The site on this ArsR-type helix-turn-helix protein from Pseudonocardia posed a problem of mixed chemistry. A binder had to cover greasy helical side chains and exposed backbone while accommodating an adjoining patch where acids and arginines lay side by side. All structures and binding effects described here were inferred by computation, and none was observed experimentally.

Target sequence: MHAPTRLSLLSLLSATDRIEFGLLRDGLALSDSALSKQLGILEEAGLVALERDGVGRGKRVRVRMTDSGRRTFDDHVAALQAIVRRGAPGPPSQSTSAS

Starting antibody Fv: VH: EVQLVESGGGLIQPGGSLRLSCVVSGFTNSFPSMSWIRQAPGKGLEWVSVILNEGLTLYADSVKGRFTISRDSSQNTLYLQMNSLRAEDTAVYYCARLKSKDNAWGQGTLVTVSS VL: DIQMTQSPSPLSASVGDRVTITCQASQDIRKYLNWYQQKPGKAPKLLIHDASTLQAGVPSRFSGSGSGTDFTFTISSLQPEDIATYYCQQYDLYPYTFGGGTKVEIK

A model of the two together, with the target as the first chain:
């Protein structure tokens, strides 16, 4: 699974407090299995939390970004914004040029 | 500091159309989820619509097929296109970010649908 | 959709009184409930999130409690500036629905 998909997932989660699995899936145009895989990766990393509704696993799953997930996402966005502000990004290393 | 400013309200006849705008400032990362909430004179708050992204919008049953929520991220503006207006659509319309840790509301714009 | 039922409405009380407002959800929403204050001619203001957590700058006379389907909002000692309508709102499931409101008046 590609890292831009995980960014899109975190971006959508950053827009809300909670969202059910089905709405999140539809908003990202993913299959159930693709979304479940991505959520598993993010949950293991502590960036999202899954809350299950009632008896039986996966029946009515709610998804939210954790505080750690919010900080990680905000840091990533800030880093991208810094690159855009400097203009033509593409430097292989940091912007400090060797003289 | 998040600030929300609605505009576009006014007096319109039944069956008419209006487009509401909400200019959003003070967000530093992504354009947040945004909702329209309305309040008829002397009545309670009623959720109307939410946009989480361009492909994920939800509507109250009372406005489905008549209202369209959209946004222009380049101008930090939320819109509500209201078609086929009815007298029961008369209300103050608020744009709002309903996120619990980053909650913000505009001051509202009045829509009056009357002959 | 999750229906939210508030009571009482309206409510009259004297300055210094303890005011209690209840909100019932049509299904279990755990702790995902907000309380708003709306003064006449103004937009609603969030006072409490997660059923019981006060927003920054909100006076300590305001409190909230409950989980599941039954929630309580309390003003421990009513002040003149607390004249407003109070709304609960759930955020467990879209659409994020509101209660009918409780108008608090000084008698």
């Amino acid at each position: 699974m590609h890292a831009p998909t995980r960014l899109s997932l975190l971006s959508l989660l950053s827009a809300t407090d909670r969202i059910e699995f089905g709405l999140l899936r539809d908003g990202l145009a993913l299959s159930d299995s693709a979304l479940s895989k991505q959520l598993g990766i993010l949950e293991e990393a502590g960036l999202v939390a899954l809350e299950r509704d009632g008896v039986g696993r996966g029946k009515r799953v709610r998804v939210r970004m954790t505080d750690s997930g919010r900080r990680t996402f905000d840091d990533h966005v800030a880093a991208l914004q810094a690159i855009v502000r400097r203009g033509a990004p593409g430097p292989p290393s940091q912007s400090t040029s060797a003289s | 500091e998040v600030q929300l400013v609605e505009s576009g309200g006014g007096l319109i006849q039944p069956g008419g159309s209006l487009r509401l705008s909400c200019v959003v400032s003070g967000f530093t990362n992504s354009f947040p989820s945004m909702s329209w909430i309305r309040q008829a004179p002397g009545k309670g708050l009623e959720w109307v619509s939410v946009i989480l992204n361009e492909g994920l919008t939800l509507y109250a049953d009372s406005v489905k097929g008549r209202f369209t929520i959209s946004r222009d991220s380049s101008q930090n503006t939320l819109y509500l296109q209201m078609n086929s207006l009815r007298a029961e659509d008369t209300a103050v319309y608020y744009c709002a970010r309903l996120k619990s840790k980053d909650n913000a509301w505009g001051q509202g714009t009045l829509v009056t649908v009357s002959s | 959709d999750i229906q939210m039922t508030q009571s009482p409405s309206p409510l009259s009380a004297s300055v210094g009184d303890r005011v209690t407002i209840t909100c019932q959800a049509s299904q279990d929403i755990r702790k995902y409930l907000n309380w708003y204050q709306q003064k006449p001619g103004k937009a609603p203001k969030l006072l409490i999130h997660d059923a019981s957590t006060l927003q920054a700058g909100v006076p300590s006379r305001f409190s909230g409690s409950g989980s599941g389907t039954d929630f309580t909002f309390t003003i421990s000692s009513l002040q003149p500036e607390d004249i407003a309508t109070y709304y609960c709102q759930q955020y467990d499931l879209y659409p994020y629905t509101f209660g009918g409101g409780t108008k608090v008046e000084i008698k």

The prefixes H: and L: mark the antibody's heavy and light chains, and target residues have no prefix. Numbering runs sequentially along each chain.

At the outset, the heavy chain lay over Leu12, Ala15 and Leu23 and reached Asp17 in a target loop, while the light chain met Arg18, Glu51 and Arg62. Each round was compared with the parent sequence, the best design up to that point.

## Round 1

H:Ser33→Gly removed a CDR-H1 side chain from a position that packed against Ala15 and hydrogen-bonded to its backbone. Predicted affinity was higher, and the variant became the parent sequence. Glycine only grazed Ala15, but H:Leu52 now packed against it, although a few contacts elsewhere lapsed. The vacated space may have let the heavy chain settle more comfortably on the helix end.

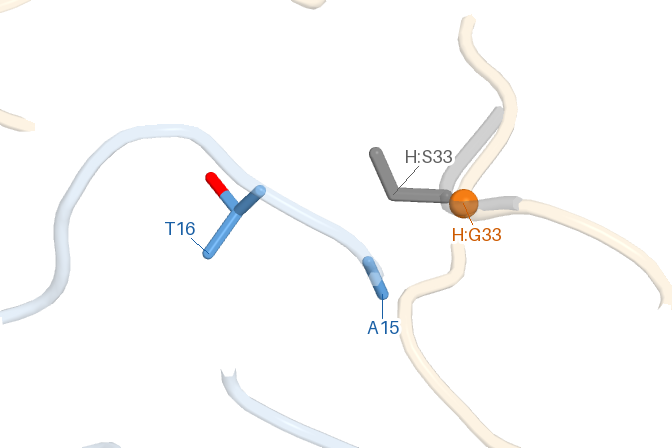
H:Ser33→Gly near Ala15 and Thr16, with the old side chain in gray, the new residue in orange and target residues in blue. The close-ups each come from a single predicted structure, whose polar contacts are dashed; only those that persist from model to model count as bonds in the text.

## Round 2

H:Leu56→Phe enlarged a CDR-H2 residue resting on Leu12 and Gly27. Predicted binding was essentially unchanged, so leucine stayed. The ring also reached Ile19 and Leu23, while H:Leu52 took over from H:Asn53 against Leu12. Leucine apparently covered this hydrophobic patch well enough.

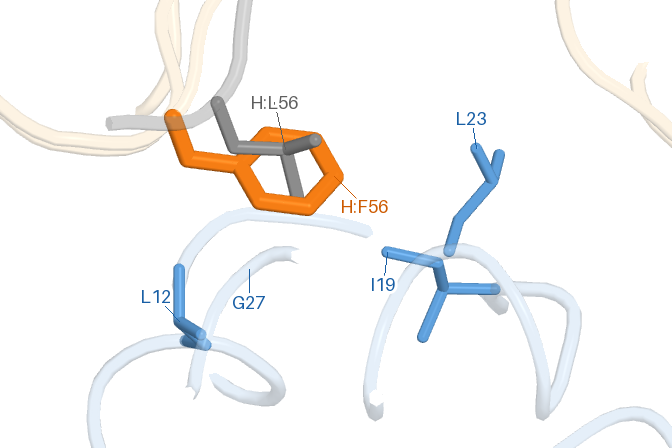
H:Leu56→Phe among Leu12, Ile19, Leu23 and Gly27.

## Round 3

H:Asn29→Arg, L:Arg30→Glu, L:Lys31→Asn and L:Tyr96→Pro were combined. H:Asn29 had brushed Asp74, Val77 and Gln81, and L:Lys31 had no lasting contact. L:Arg30 had formed salt bridges with Glu51 and Asp53, and L:Tyr96 a hydrogen bond with Thr16.

The calculation disfavored the set, and it was dropped. L:Glu30 paired with Arg18 instead, L:Pro96 lost the target, and the other two remained peripheral. The lost polar contacts or a proline-constrained CDR-L3 could have been responsible.

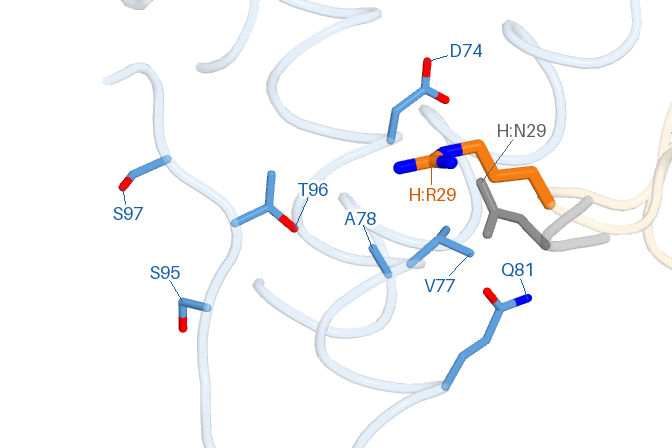
H:Asn29→Arg near Asp74, Val77, Ala78 and Gln81.

## Round 4

This round brought together H:Leu52→Pro, L:Tyr32→Glu, L:Leu93→Ile and L:Tyr94→Asp. H:Leu52 had packed on Ala15 and Thr16, and L:Leu93 on Glu20 and Arg62. L:Tyr32 had hydrogen-bonded to Arg18 and Glu51, and L:Tyr94 to Thr16.

Predicted binding was greatly reduced, and the parent sequence stood. The complex could not be modelled reliably. Exchanging two contacting rings for acids was a plausible cause, though no replacement was isolated.

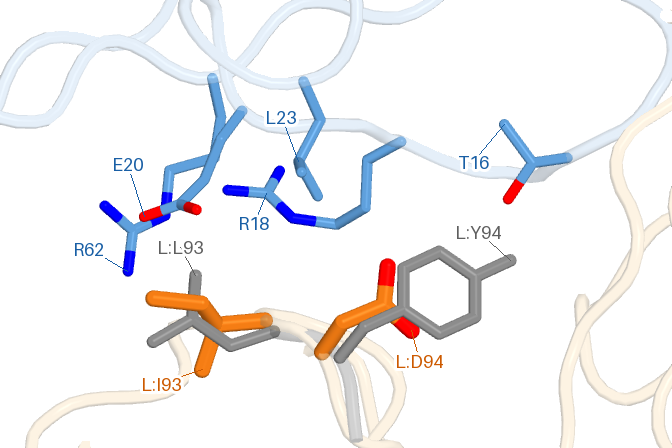
L:Tyr94→Asp and L:Leu93→Ile, superimposed on the parent pose near Thr16, Arg18, Glu20, Leu23 and Arg62.

## Round 5

L:Asp92→Pro altered a CDR-L3 residue that formed salt bridges with Arg18 and Arg62 and a backbone hydrogen bond with Arg18. It was strongly disfavored by the calculation and discarded. No dependable binding geometry emerged. Proline both removed the counter-charge to the arginines and restricted the backbone, and either might have mattered.

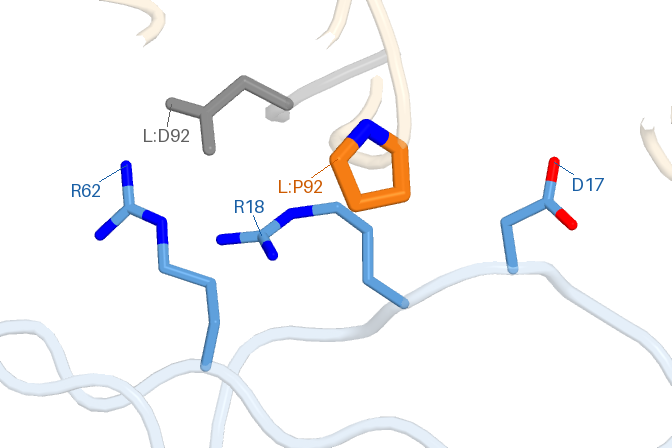
L:Asp92→Pro, superimposed on the parent pose beside Asp17, Arg18 and Arg62.

## Round 6

H:Phe31→Asn changed a CDR-H1 residue with no consistent target contact. Predicted binding improved, making this the new parent sequence. Asparagine lightly touched Ser11, Ser14 and Ala15, and H:Leu52 gained packing on Leu12. A smaller polar group may have suited the serine-bearing helix face, but such faint contacts did not fully explain the gain.

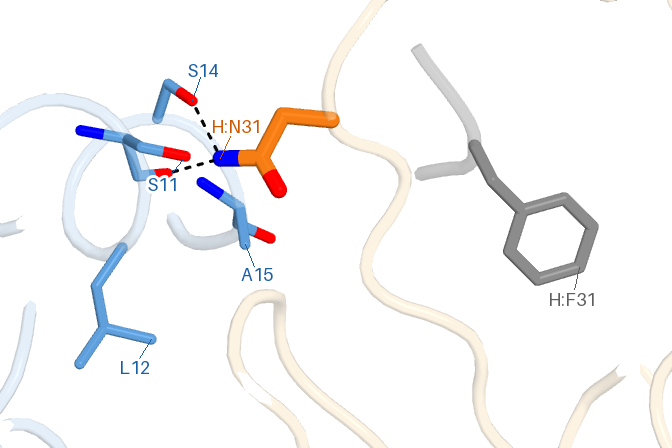
H:Phe31→Asn near Ser11, Leu12, Ser14 and Ala15, with the earlier binder superimposed on the new pose.

## Round 7

The replacements were H:Asn31→Arg, H:Glu54→Pro, H:Leu56→Phe and H:Leu98→Met. H:Asn31 had skimmed Ser11, Ser14 and Ala15, and H:Leu98 had skimmed Asp17. H:Leu56 lay on Leu12 and Gly27, while H:Glu54 held no steady contact.

Predicted affinity hardly moved, and none was kept. Phenylalanine again added Ile19 and Leu23, the other three touched little or nothing, and L:Tyr96 lost its bond to Thr16. Small gains and losses may have cancelled.

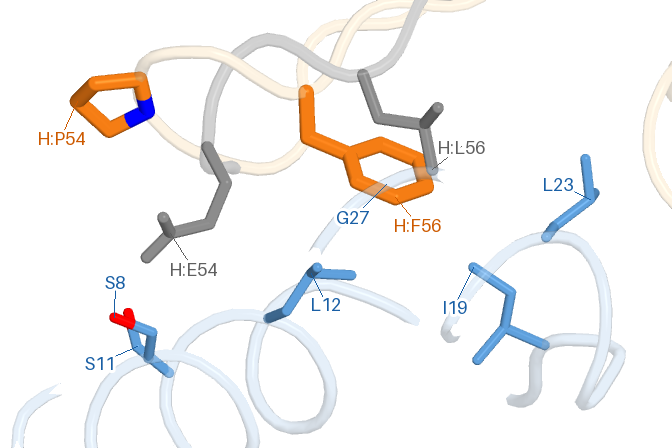
H:Leu56→Phe and H:Glu54→Pro near Ser11, Leu12, Ile19, Leu23 and Gly27.

## Round 8

H:Ser30→Pro and H:Asn53→Thr accompanied L:Arg30→Ser and L:Tyr91→Asp. H:Ser30 had no regular partner, H:Asn53 packed on Leu12, L:Arg30 paired with Glu51 and Asp53, and L:Tyr91 packed on Asp17.

The calculation favored the combination, and all four entered the parent sequence. H:Pro30 grazed Val77, H:Thr53 stayed on Leu12, and L:Ser30 hydrogen-bonded to Glu51. Despite lying near the like-charged Asp17, L:Asp91 made a salt bridge and a backbone hydrogen bond with Arg18. That arginine also gained L:Asp50 as a partner, while losing its bridge to L:Asp92 and its hydrogen bond to L:Tyr32. A more acidic surround for Arg18 plausibly helped, but no single replacement could be credited.

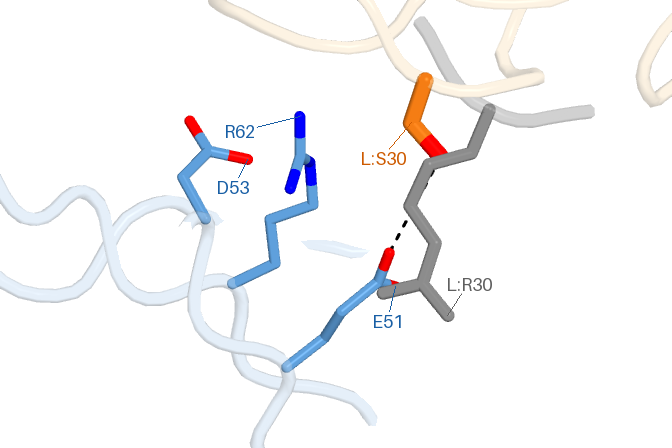
L:Arg30→Ser beside Glu51, Asp53 and Arg62.

## Round 9

H:Gly55→Ser added a side chain at a CDR-H2 position out of contact with the target. The calculation was indifferent, and glycine was retained. Serine found no partner either, which probably explained the tie.

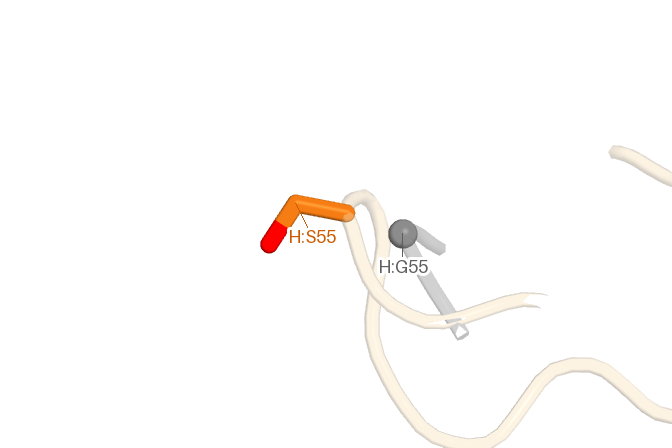
H:Gly55→Ser, with no target residue near enough to draw.

## Round 10

H:Asn31→Val, H:Gly33→Met, H:Ser100→Tyr and L:Ser30→Glu all affected hydrogen-bonding residues. In the current parent sequence, H:Asn31 bonded to Ser11, H:Gly33 to Ala15 backbone to backbone, H:Ser100 to Asp17, and L:Ser30 to Glu51.

Predicted affinity was much lower, and the set was rejected. The model gave no trustworthy pose. Crowding at Ala15 or Asp17, loss of the Ser11 bonds and an acid facing Glu51 were all possible causes.

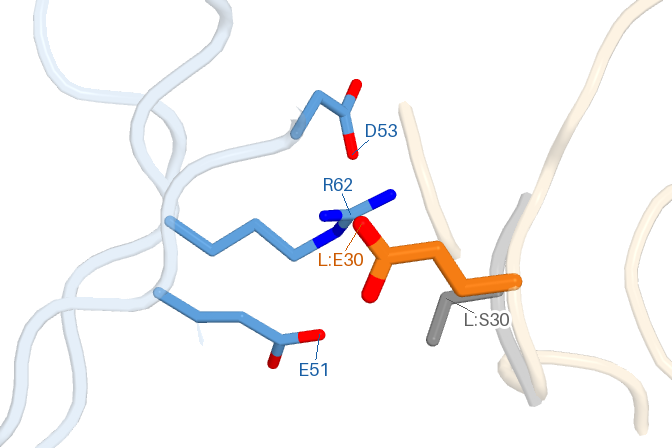
L:Ser30→Glu, superimposed on the parent pose near Glu51, Asp53 and Arg62.

## Round 11

H:Ser100→Thr added a methyl group to a CDR-H3 residue that bound Asp17 through both backbone and hydroxyl. With predicted binding about the same, serine remained. Threonine preserved both interactions, suggesting that either small hydroxyl residue could serve this carboxylate.

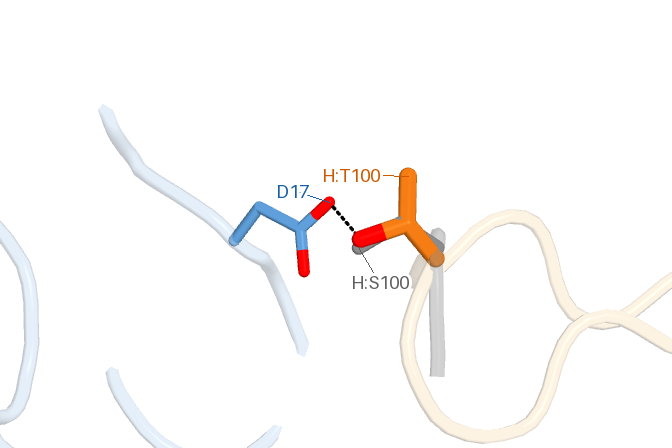
H:Ser100→Thr beside Asp17.

## Round 12

H:Leu56→Phe was tried in the updated parent sequence, where leucine still covered Leu12 and Gly27. Predicted affinity stayed level, and the replacement was not adopted. The ring added Ile19, Leu23 and Leu24, so broader hydrophobic coverage again brought no evident benefit.

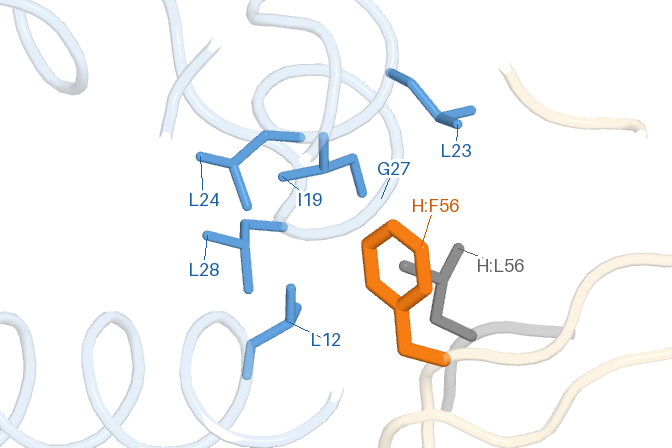
H:Leu56→Phe among Leu12, Ile19, Leu23, Leu24 and Gly27.

## Round 13

H:Pro30→Ile replaced a residue that just reached Val77. The calculation favored neither, leaving proline in place. Isoleucine packed on Phe73 and Val77, but this patch at the rim seemed to contribute little.

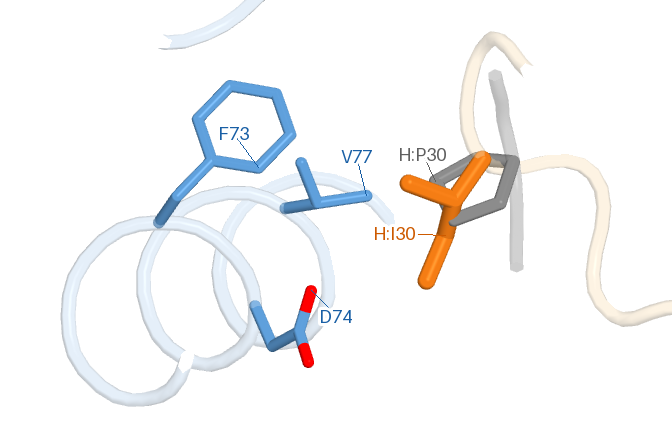
H:Pro30→Ile near Phe73, Asp74 and Val77.

## Round 14

H:Leu58→Met and H:Lys99→Gly were joined by L:Asp50→Tyr and L:Asp91→Glu. H:Leu58 had packed on Leu23, and both aspartates had paired with Arg18. H:Lys99, though close to Arg70, had bonded to the Ser14 backbone and lain across Ala15 and Thr16.

Predicted binding fell sharply, and nothing was carried forward. The pose shifted. Methionine kept Leu23, but glycine lost the lysine's contacts. Neither L:Tyr50 nor L:Glu91 formed a salt bridge with Arg18, which turned back to L:Asp92. The losses on either chain could have contributed.

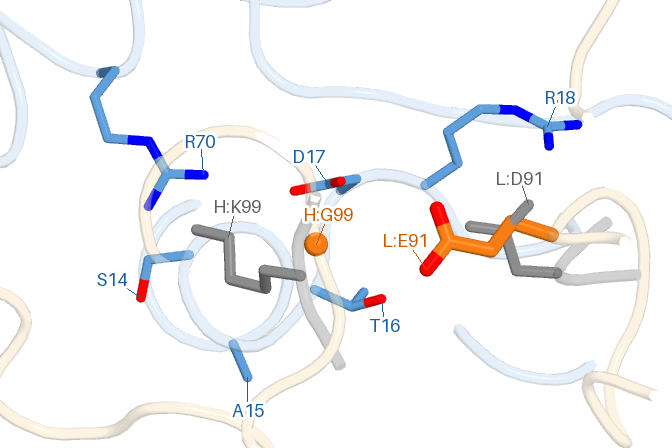
H:Lys99→Gly and L:Asp91→Glu near Ser14, Ala15, Thr16, Asp17, Arg18 and Arg70.

## Round 15

H:Asn29→Ser shortened a residue in glancing contact with Ser14 and Arg70. Predicted binding was effectively unchanged, and asparagine stayed. Serine brushed the same residues, as might be expected at a loosely engaged edge.

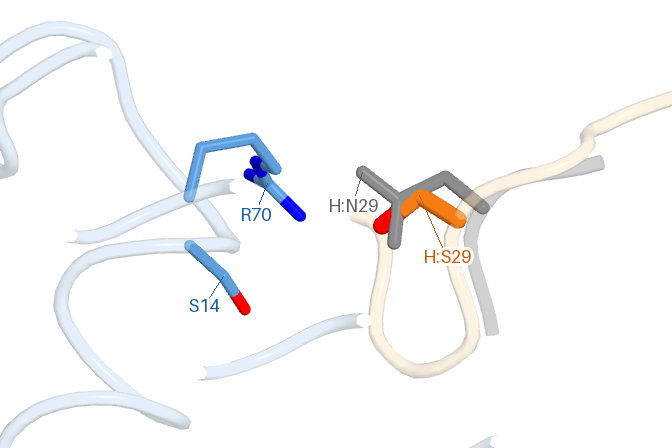
H:Asn29→Ser near Ser14 and Arg70.

## Round 16

H:Pro30→Leu, H:Ser100→Lys, L:Tyr32→Arg and L:Leu93→Asn were made together. H:Pro30 had grazed Val77, and H:Ser100 had bonded to Asp17. L:Tyr32 had packed against Arg18, Glu51 and Arg62 and bonded to Glu51, while L:Leu93 lay on Glu20 and Arg60.

The calculation strongly disfavored this variant, so it was set aside. L:Arg32 paired with Glu51 but put positive charge against Arg18, whose bond to the L:Asp91 backbone disappeared. H:Lys100 lost the side-chain hydrogen bond to Asp17, L:Asn93 barely met the target, and H:Leu30 made no stable contact. Repulsion and poorer packing probably outweighed the new salt bridge.

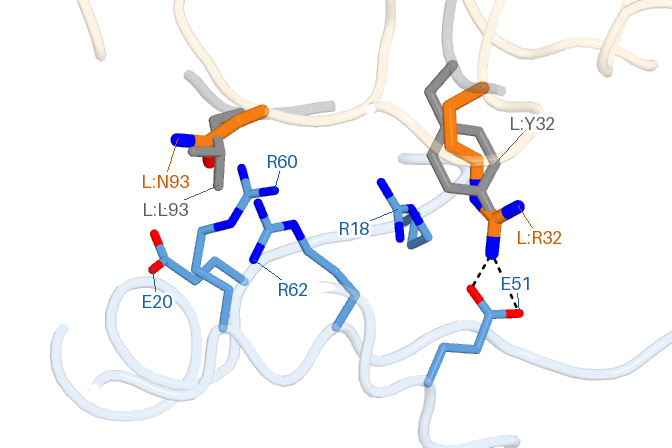
L:Tyr32→Arg and L:Leu93→Asn near Arg18, Glu20, Glu51, Arg60 and Arg62.

## Round 17

L:Tyr94→Asp was tested alone, replacing a residue that bonded to Thr16 and packed on Leu23. Predicted affinity was far lower, and tyrosine was kept. Aspartate still bonded to Thr16 but lost Leu23, and H:Lys99 slipped from Ser14 and Ala15. New heavy-chain contacts did not compensate. The ring's bulk therefore seemed important, with a carboxylate ill suited to this partly hydrophobic spot.

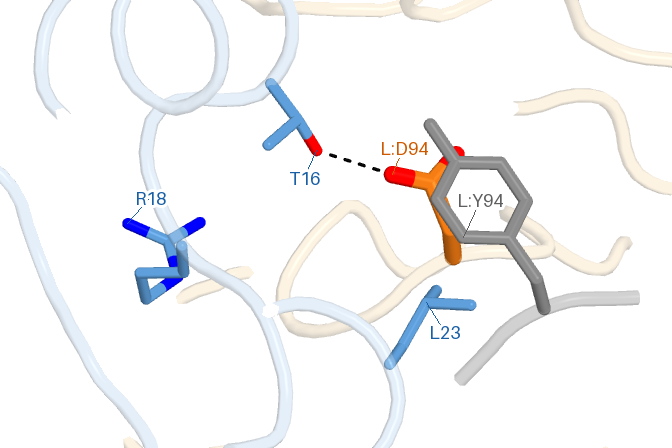
L:Tyr94→Asp beside Thr16, Arg18 and Leu23.

## Round 18

H:Thr53→Asn restored the original residue at a position packing on Leu12. Predicted binding was much the same, and threonine remained. Asparagine also packed on Leu12, suggesting that the gain in round 8 came mainly from the other replacements.

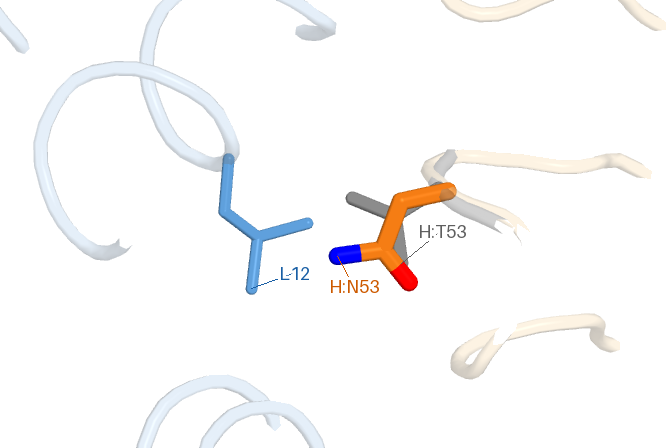
H:Thr53→Asn beside Leu12.

## What the target wanted

The best design was that of round 8, with a confidently modelled interface and predicted affinity far higher than at the start. It carried H:Ser30→Pro, H:Phe31→Asn, H:Ser33→Gly, H:Asn53→Thr, L:Arg30→Ser and L:Tyr91→Asp.

Final sequence: VH: EVQLVESGGGLIQPGGSLRLSCVVSGFTNPNPGMSWIRQAPGKGLEWVSVILTEGLTLYADSVKGRFTISRDSSQNTLYLQMNSLRAEDTAVYYCARLKSKDNAWGQGTLVTVSS VL: DIQMTQSPSPLSASVGDRVTITCQASQDISKYLNWYQQKPGKAPKLLIHDASTLQAGVPSRFSGSGSGTDFTFTISSLQPEDIATYYCQQDDLYPYTFGGGTKVEIK

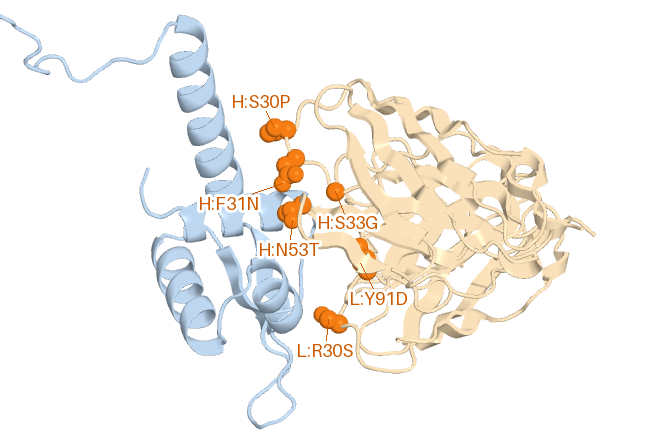
The final complex, with the target in pale blue, the binder in pale orange and side chains differing from the start as orange spheres.

Along the helix, the predictions favored a close fit, with H:Gly33 against the Ala15 backbone and polar H:Asn31 at Ser11, each supported by a single replacement. Leucines at H:52, H:56 and H:58 covered Ala15, Leu12 and Leu23, and H:Lys99 lay across Ser14 to Thr16. Serine or threonine at H:100 suited Asp17.

On the light chain, they favored aspartates facing the arginines, with L:Asp50 and L:Asp91 at Arg18 and L:Asp92 at Arg60 and Arg62. L:Ser30 and L:Tyr32 met Glu51, L:Leu93 covered Glu20 and Arg60, and L:Tyr94 and L:Tyr96 held Thr16, the former also covering Leu23. Of these positions, only L:92 and L:94 were tested alone.

The clearest things to avoid were proline at L:92 and aspartate at L:94. Charged residues at L:32, large ones at H:33 or H:100, and glycine at H:99 were disfavored only within combinations. Extra hydrophobic contact at H:30 or H:56 brought no predicted gain.